The target was a glyoxalase/fosfomycin resistance/dioxygenase domain-containing protein from Ectothiorhodospiraceae, possibly represented by a single domain.

Target sequence: MSARRQGDPWMPASDYGRSLAESGQAIGFNLIVDDIAGALPFHLEVLDANLVYHDPDIAVLQRQGAQWMLHARHTYDSHPWHPTLVSELQRGVGAELRLFGRDADEAEAAARKLGFRILQGSADKPHGLREVFIVDRDGFVWAIGKACAR

Starting sequence of the 94-residue minibinder: MTADDYHRAFQYALVENPEAFRALQEALGGSMKAMAKFMTELRRELRKAGPKYAKKFYEFLKEDPKEFIKTLKKYYEQGKGYVRRFVEYVKRRQ

Co-folded model of the target and the binder:
Amino acid sequence: MSARRQGDPWMPASDYGRSLAESGQAIGFNLIVDDIAGALPFHLEVLDANLVYHDPDIAVLQRQGAQWMLHARHTYDSHPWHPTLVSELQRGVGAELRLFGRDADEAEAAARKLGFRILQGSADKPHGLREVFIVDRDGFVWAIGKACAR
Amino acid sequence: MTADDYHRAFQYALVENPEAFRALQEALGGSMKAMAKFMTELRRELRKAGPKYAKKFYEFLKEDPKEFIKTLKKYYEQGKGYVRRFVEYVKRRQ
């Protein structure tokens, strides 16, 4: 019997995990964020994602068949990773999250409007992608773009 | 504002109204798969309808969330194509 998170009377903890496991994706991510409400604007506006589920503990985002999760930091308070998560080190160091199919110039415009840090503005890459590199509120680096126009 | 802007505003309206968000999920059978499909199909249908009707759709949720959910559930129970038919209903709604 799966554990239920406090304050979620409608969705057993196993249902969101099962939904992701059954989505056809071989890889999934829990991005650990300070809080759900503060993290959402980046995902909704810069990534142009759909919000499938949210509560104070988690959010499930979806775009073009891919799903990913956010977890609020407090859900990890008893987790072995907690000391690292509360340190001053930037989260996401050593990983670059890549979102395909979103227009880089539109993502860049949204990021500038909302005040997110842009590491590198939209540019055509030699291998045929136009991409922008943006840091979300919690410090994760996203490479966002799609195939260049010919 | 574009249709995508109103789709995003619709999502913020759900974030700001957790009771409506939960009721929407329940109307779709409590399934995250159905919710994801609804959001994807809605974006497509609002793009087809254009910004004027995407605004009208968003305003329906904001102004009368209970009637919005009740009506959505009726269309969901009709099966495949329900999002398109619901958007068409809203376009004609007073």

The target site centred on strand residues N50 to H54, flanked by helical L40, L44 and E45, loop residues W10, M11 and D48, and strand residues V60 and Q62. All structures and binding effects were obtained by computation rather than measurement. Each mutant was made from, and compared with, the best design so far, termed the incumbent.

Owing to L14I, the complex was predicted to weaken. Both leucine and isoleucine at this helix 1 position only grazed target H54. Elsewhere, binder F21 lost contact with target L51, and binder A36 with target Q62. The β-branched isoleucine may have suited the helix less well, and it was discarded.

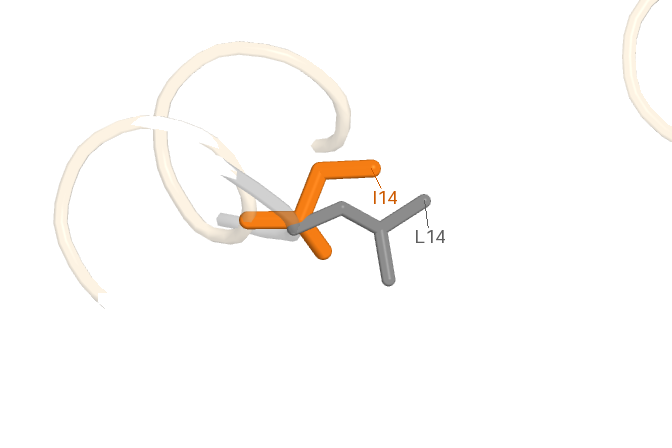
Binder substitution L14I, with the old side chain in gray and the new in orange; target residues, blue in other close-ups, are too distant to appear. Only one of the repeated predictions is pictured each time, with dashes for its possible hydrogen bonds; the text counts only contacts that most of the models share.

For predicted binding to the target, Q11L was inconsequential. In helix 1, glutamine had hydrogen-bonded to the backbone of target L51, whereas leucine merely brushed that residue and its neighbours. A new salt bridge between binder R22 and target D8 may have compensated. Q11 was retained.

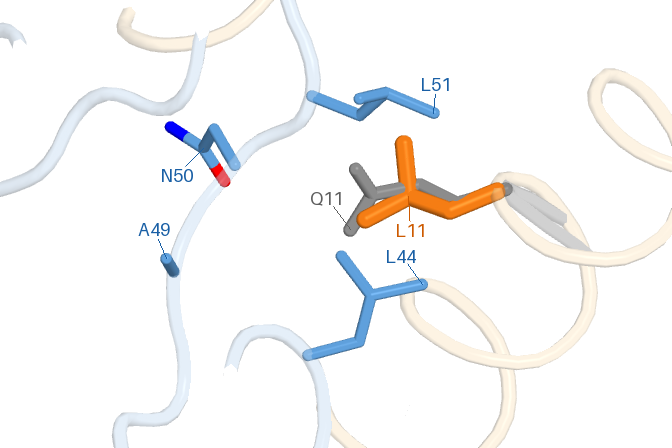
Binder substitution Q11L beside target L44, A49, N50 and L51.

Grafting E26P onto the incumbent left its modelled grip on the target unchanged. Neither side chain at this helix 2 position engaged the target consistently, which probably explained the tolerance. Proline was not adopted.

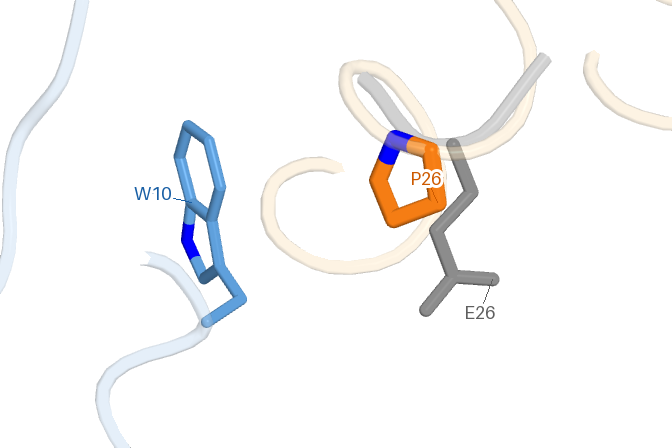
Binder substitution E26P near target W10.

The Q11E/E26D mutant was expected to bind less avidly than the incumbent. E11 kept the hydrogen bond to the target L51 backbone and D26 reached target W10, but binder M32, A36 and M39 lost contacts with target V52, Q62 and N50, respectively. Added negative charge near the target's acidic patch may have been unfavourable, although neither substitution was tested alone. Both were dropped.

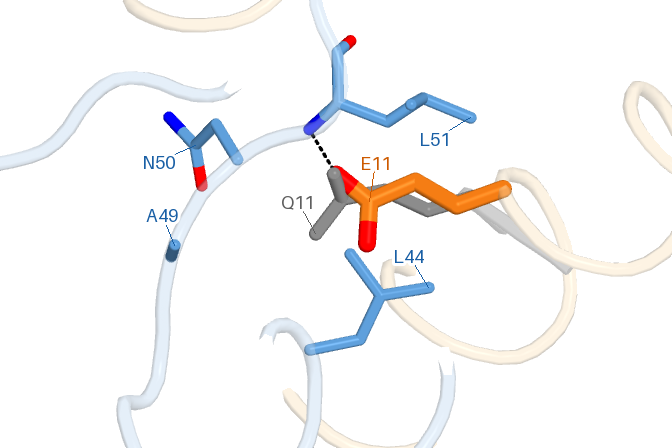
Binder substitution Q11E with target L44, A49, N50 and L51.

The V15L mutant's computed affinity appeared to match the incumbent's. Like valine, leucine lay against target L40 and H54 from helix 1, so the extra carbon found no new partner. Valine stayed.

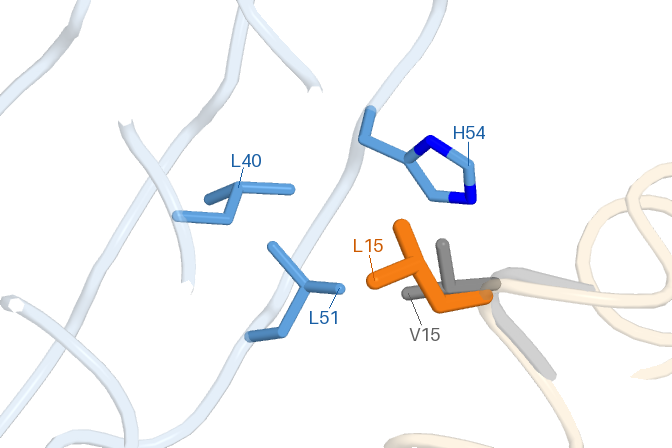
Binder substitution V15L among target L40, L51 and H54.

Owing to R43I, the modelled complex weakened sharply. From helix 3, arginine had formed a salt bridge with target D48 and a hydrogen bond with target N50. The short, apolar isoleucine could supply neither, and the mutant could not be placed reliably on the target. R43, apparently a polar anchor, was preserved.

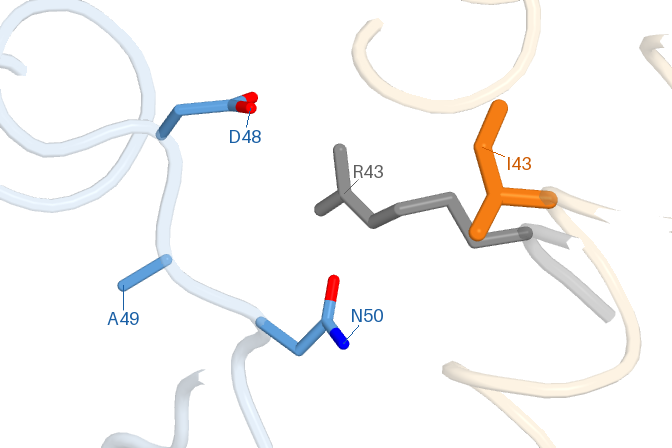
Binder substitution R43I facing target D48, A49 and N50.

For binding to the target, K33Q was predicted to be beneficial. The helix 3 lysine had no persistent partner, and glutamine only skimmed target S19. So faint a contact did not explain the gain, though removing a positive charge may have contributed. This mutant became the incumbent.

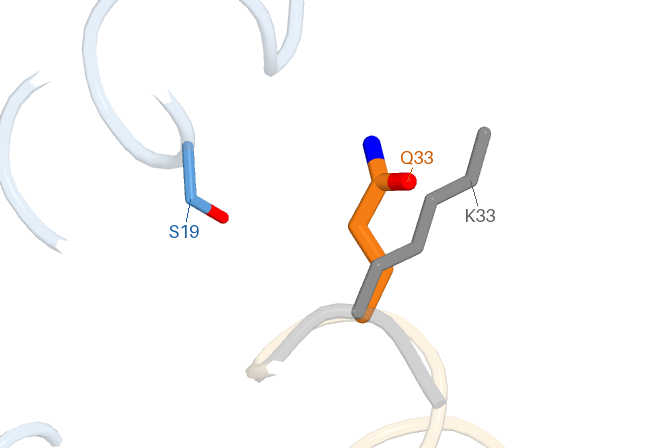
Binder substitution K33Q near target S19.

Grafting H7E/F21W onto the incumbent greatly loosened its predicted grip, leaving no dependable binding geometry. H7 in helix 1 had only fringed target N50, whereas F21 in helix 2 had nestled against target W10 and the L51 to H54 stretch. The larger indole might not have fitted there, but the new negative charge at position 7 could also have been responsible. The pair was rejected.

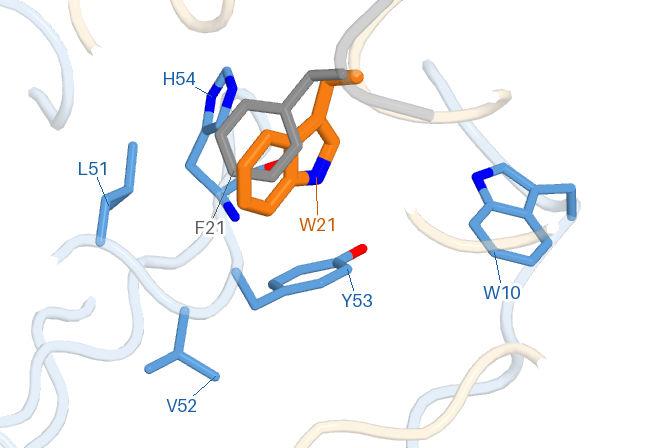
Binder substitution F21W against target W10 and L51 to H54.

The M39Y mutant was likely, by prediction, to bind less avidly than the incumbent. Tyrosine, like methionine, rested on target N50 from helix 3. However, binder T40 and R43 lost their hydrogen bonds to that asparagine while binder Q11 gained one, and binder R8 released the target L44 backbone. The rigid ring seemed to disturb a polar network that flexible methionine accommodated, and M39 remained.

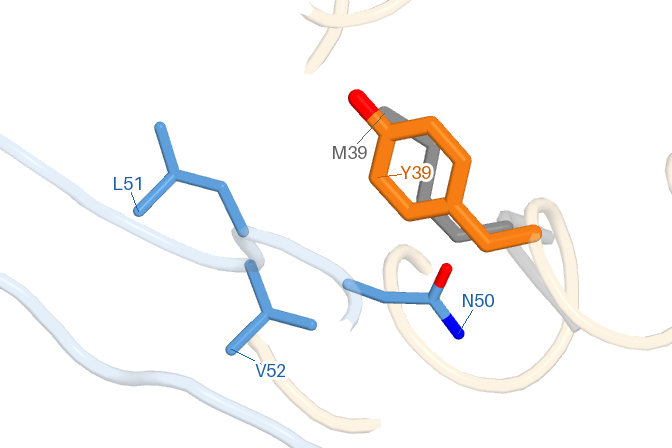
Binder substitution M39Y beside target N50, L51 and V52.

The predicted affinity of the R8Q mutant was lower than the incumbent's. Glutamine preserved this helix 1 position's hydrogen bond to the target L44 backbone and its contact with target E45, but forfeited the salt bridge to target D48. That ion pair apparently outweighed any repulsion from nearby target R102, so arginine was kept.

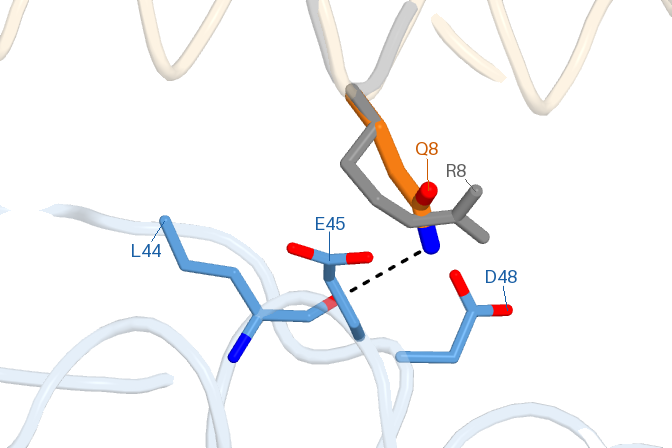
Binder substitution R8Q with target L44, E45 and D48.

With A36G, the modelled complex stayed as stable as before. The helix 3 alanine had leaned on target Q62, while glycine made only glancing contact there, and binder R43 lost its hydrogen bond to target N50. Neither interaction seemed essential, but the substitution was not carried forward.

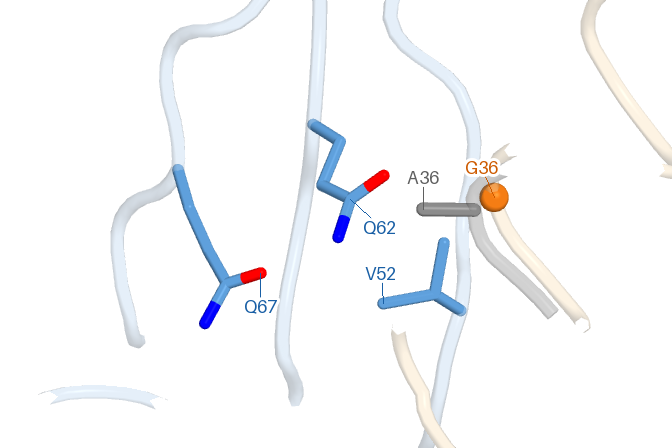
Binder substitution A36G opposite target V52, Q62 and Q67.

For computed binding, R22Y/G30S made no appreciable difference. Tyrosine in helix 2 maintained arginine's contact with target W10 and added a hydrogen bond to the target H54 backbone. In the adjoining loop, serine gave up glycine's slight contact with target M11, and binder F21 withdrew from target V52. Gains and losses may have cancelled, and the incumbent stood.

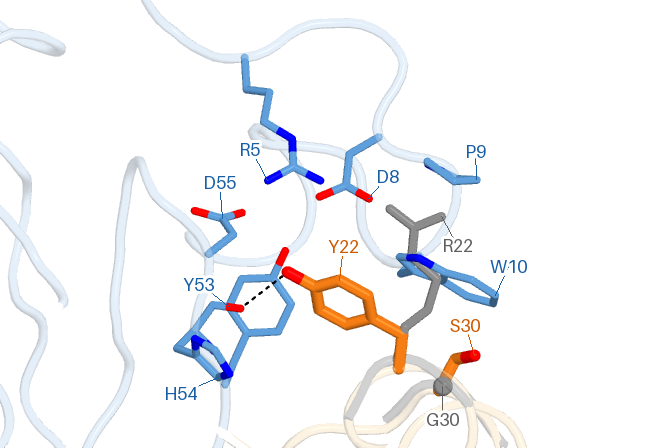
Binder substitutions R22Y/G30S near target residues including D8, W10, Y53 and H54.

Grafting R22Y/A36F onto the incumbent loosened its predicted hold. Y22 again met target W10, this time without the backbone hydrogen bond. F36 extended beyond target Q62 to V52, V60 and Q67, while binder T40 lost its hydrogen bond to target N50. Since R22Y had been tolerated alongside G30S, crowding by F36 was the likelier, though unproven, cause. Neither was retained.

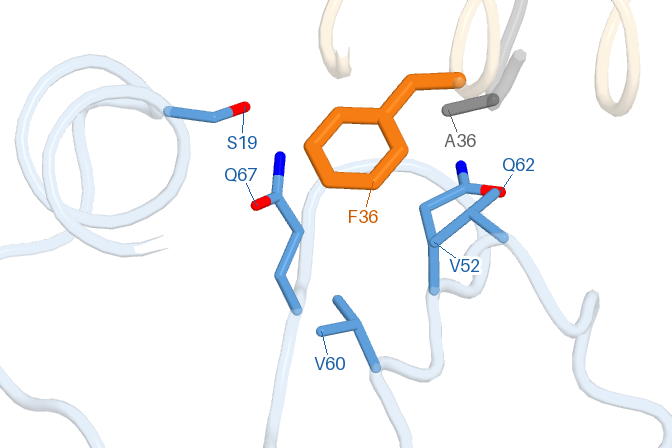
Binder substitution A36F amid target S19, V52, V60, Q62 and Q67.

The Q25F/M32F mutant was expected to bind more avidly than the incumbent. In helix 2, glutamine had contacted target W10, and phenylalanine additionally reached target M11 and Y53. In helix 3, F32 occupied the same cluster as methionine, formed by target M11, Y16, V52, Y53 and V60. Aromatic rings plausibly covered this hydrophobic surface better, even though binder F21 drew back from target L51 and V52. Their separate contributions were unresolved, and both entered the incumbent.

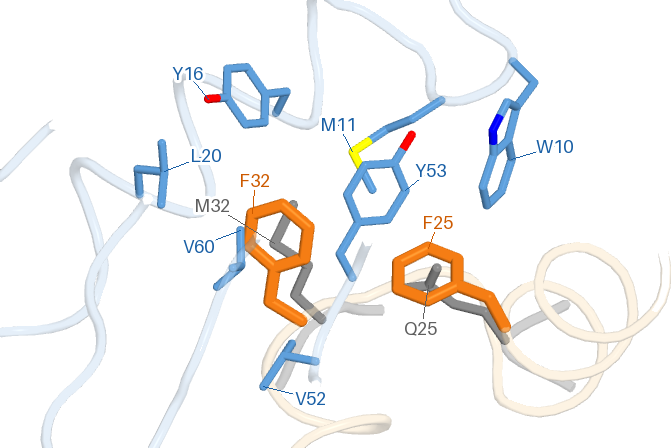
Binder substitutions Q25F/M32F with target residues including W10, M11, Y16, V52, Y53 and V60.

Seemingly, the Y76K mutant had the same predicted affinity as the incumbent. This helix 5 position made no lasting target contact with either side chain, consistent with its lying outside the interface. Tyrosine was left in place.

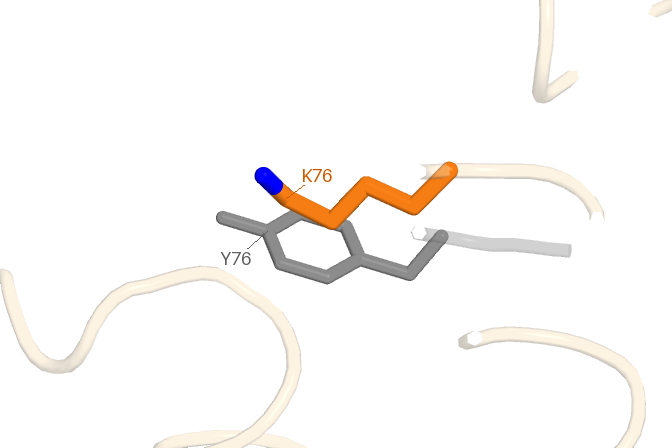
Binder substitution Y76K, with no target residue near enough to be drawn.

Owing to M35Q, the computed complex weakened. Glutamine still met target V52 from helix 3, but a polar amide was presumably a poorer partner for valine than methionine had been. Binder F25 also lost contact with target Y53, and the binder L14 backbone lost its hydrogen bond to target H54. M35 was retained.

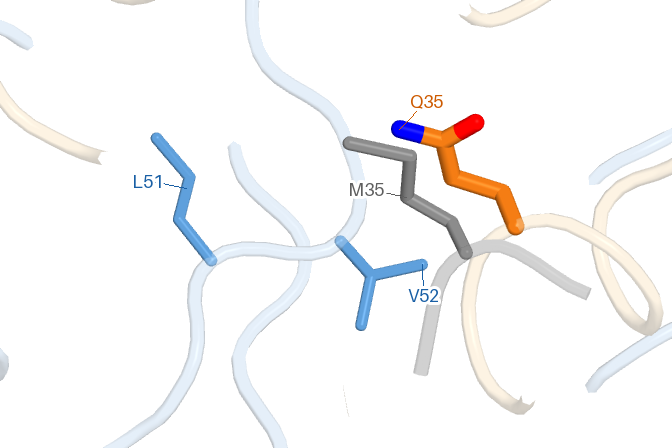
Binder substitution M35Q beside target L51 and V52.

For modelled binding to the target, Y12R was beneficial. The helix 1 tyrosine had lain across target P41, L44 and E45, hydrogen-bonding to the glutamate. Arginine exchanged these contacts for a salt bridge with E45. Binder R8 also paired with E45, while losing its hydrogen bond to the target L44 backbone. Charge complementarity appeared more valuable here than aromatic coverage, and the substitution was adopted.

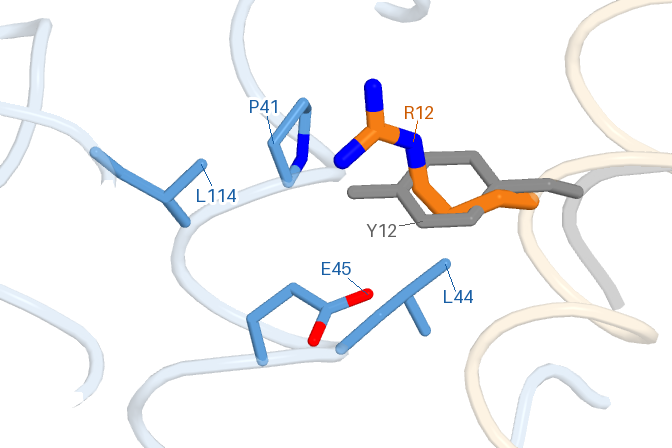
Binder substitution Y12R with target P41, L44, E45 and L114.

The best design overall was therefore Y12R/Q25F/M32F/K33Q. It was predicted to bind far better than the starting design, through a confidently modelled interface.

Final sequence: MTADDYHRAFQRALVENPEAFRALFEALGGSFQAMAKFMTELRRELRKAGPKYAKKFYEFLKEDPKEFIKTLKKYYEQGKGYVRRFVEYVKRRQ

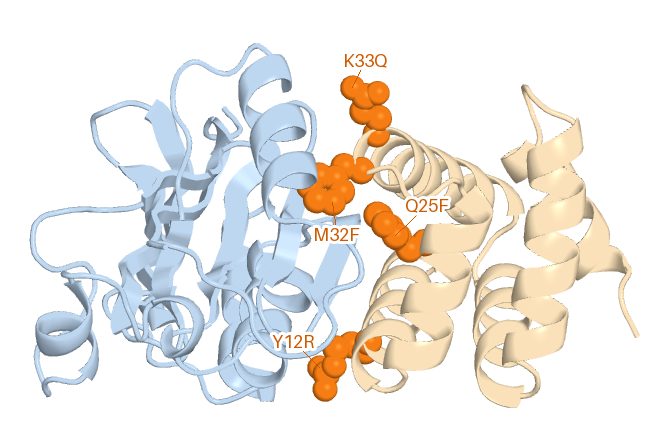
The final complex, with the target in pale blue, the binder in pale orange and side chains differing from the start as orange spheres.

The predictions favoured a binder that paired positive charge with hydrophobic coverage. Arginines at binder positions 8, 12 and 43 complemented target E45 and D48. Phenylalanines at binder positions 21, 25 and 32 converged on target Y53 and its surroundings, while M35 provided an apolar partner for target V52. Around target N50, flexible binder M39 accommodated hydrogen bonds from binder T40 and R43. Binder Q11 bonded to the adjacent target backbone, although leucine served about as well. Glutamine was preferred to lysine at binder position 33 for unclear reasons, and position 36 accepted either alanine or glycine.

The predictions disfavoured neutralising binder R8 or R43, or introducing isoleucine at position 14, glutamine at 35 or tyrosine at 39. Bulkier residues at 21 and 36 and acidic residues at 7 and 11 also warranted caution, though each was tested only in combination. More contacts did not by themselves improve predicted binding, which appeared to depend on matching each side chain's charge, polarity and size to the target surface opposite it.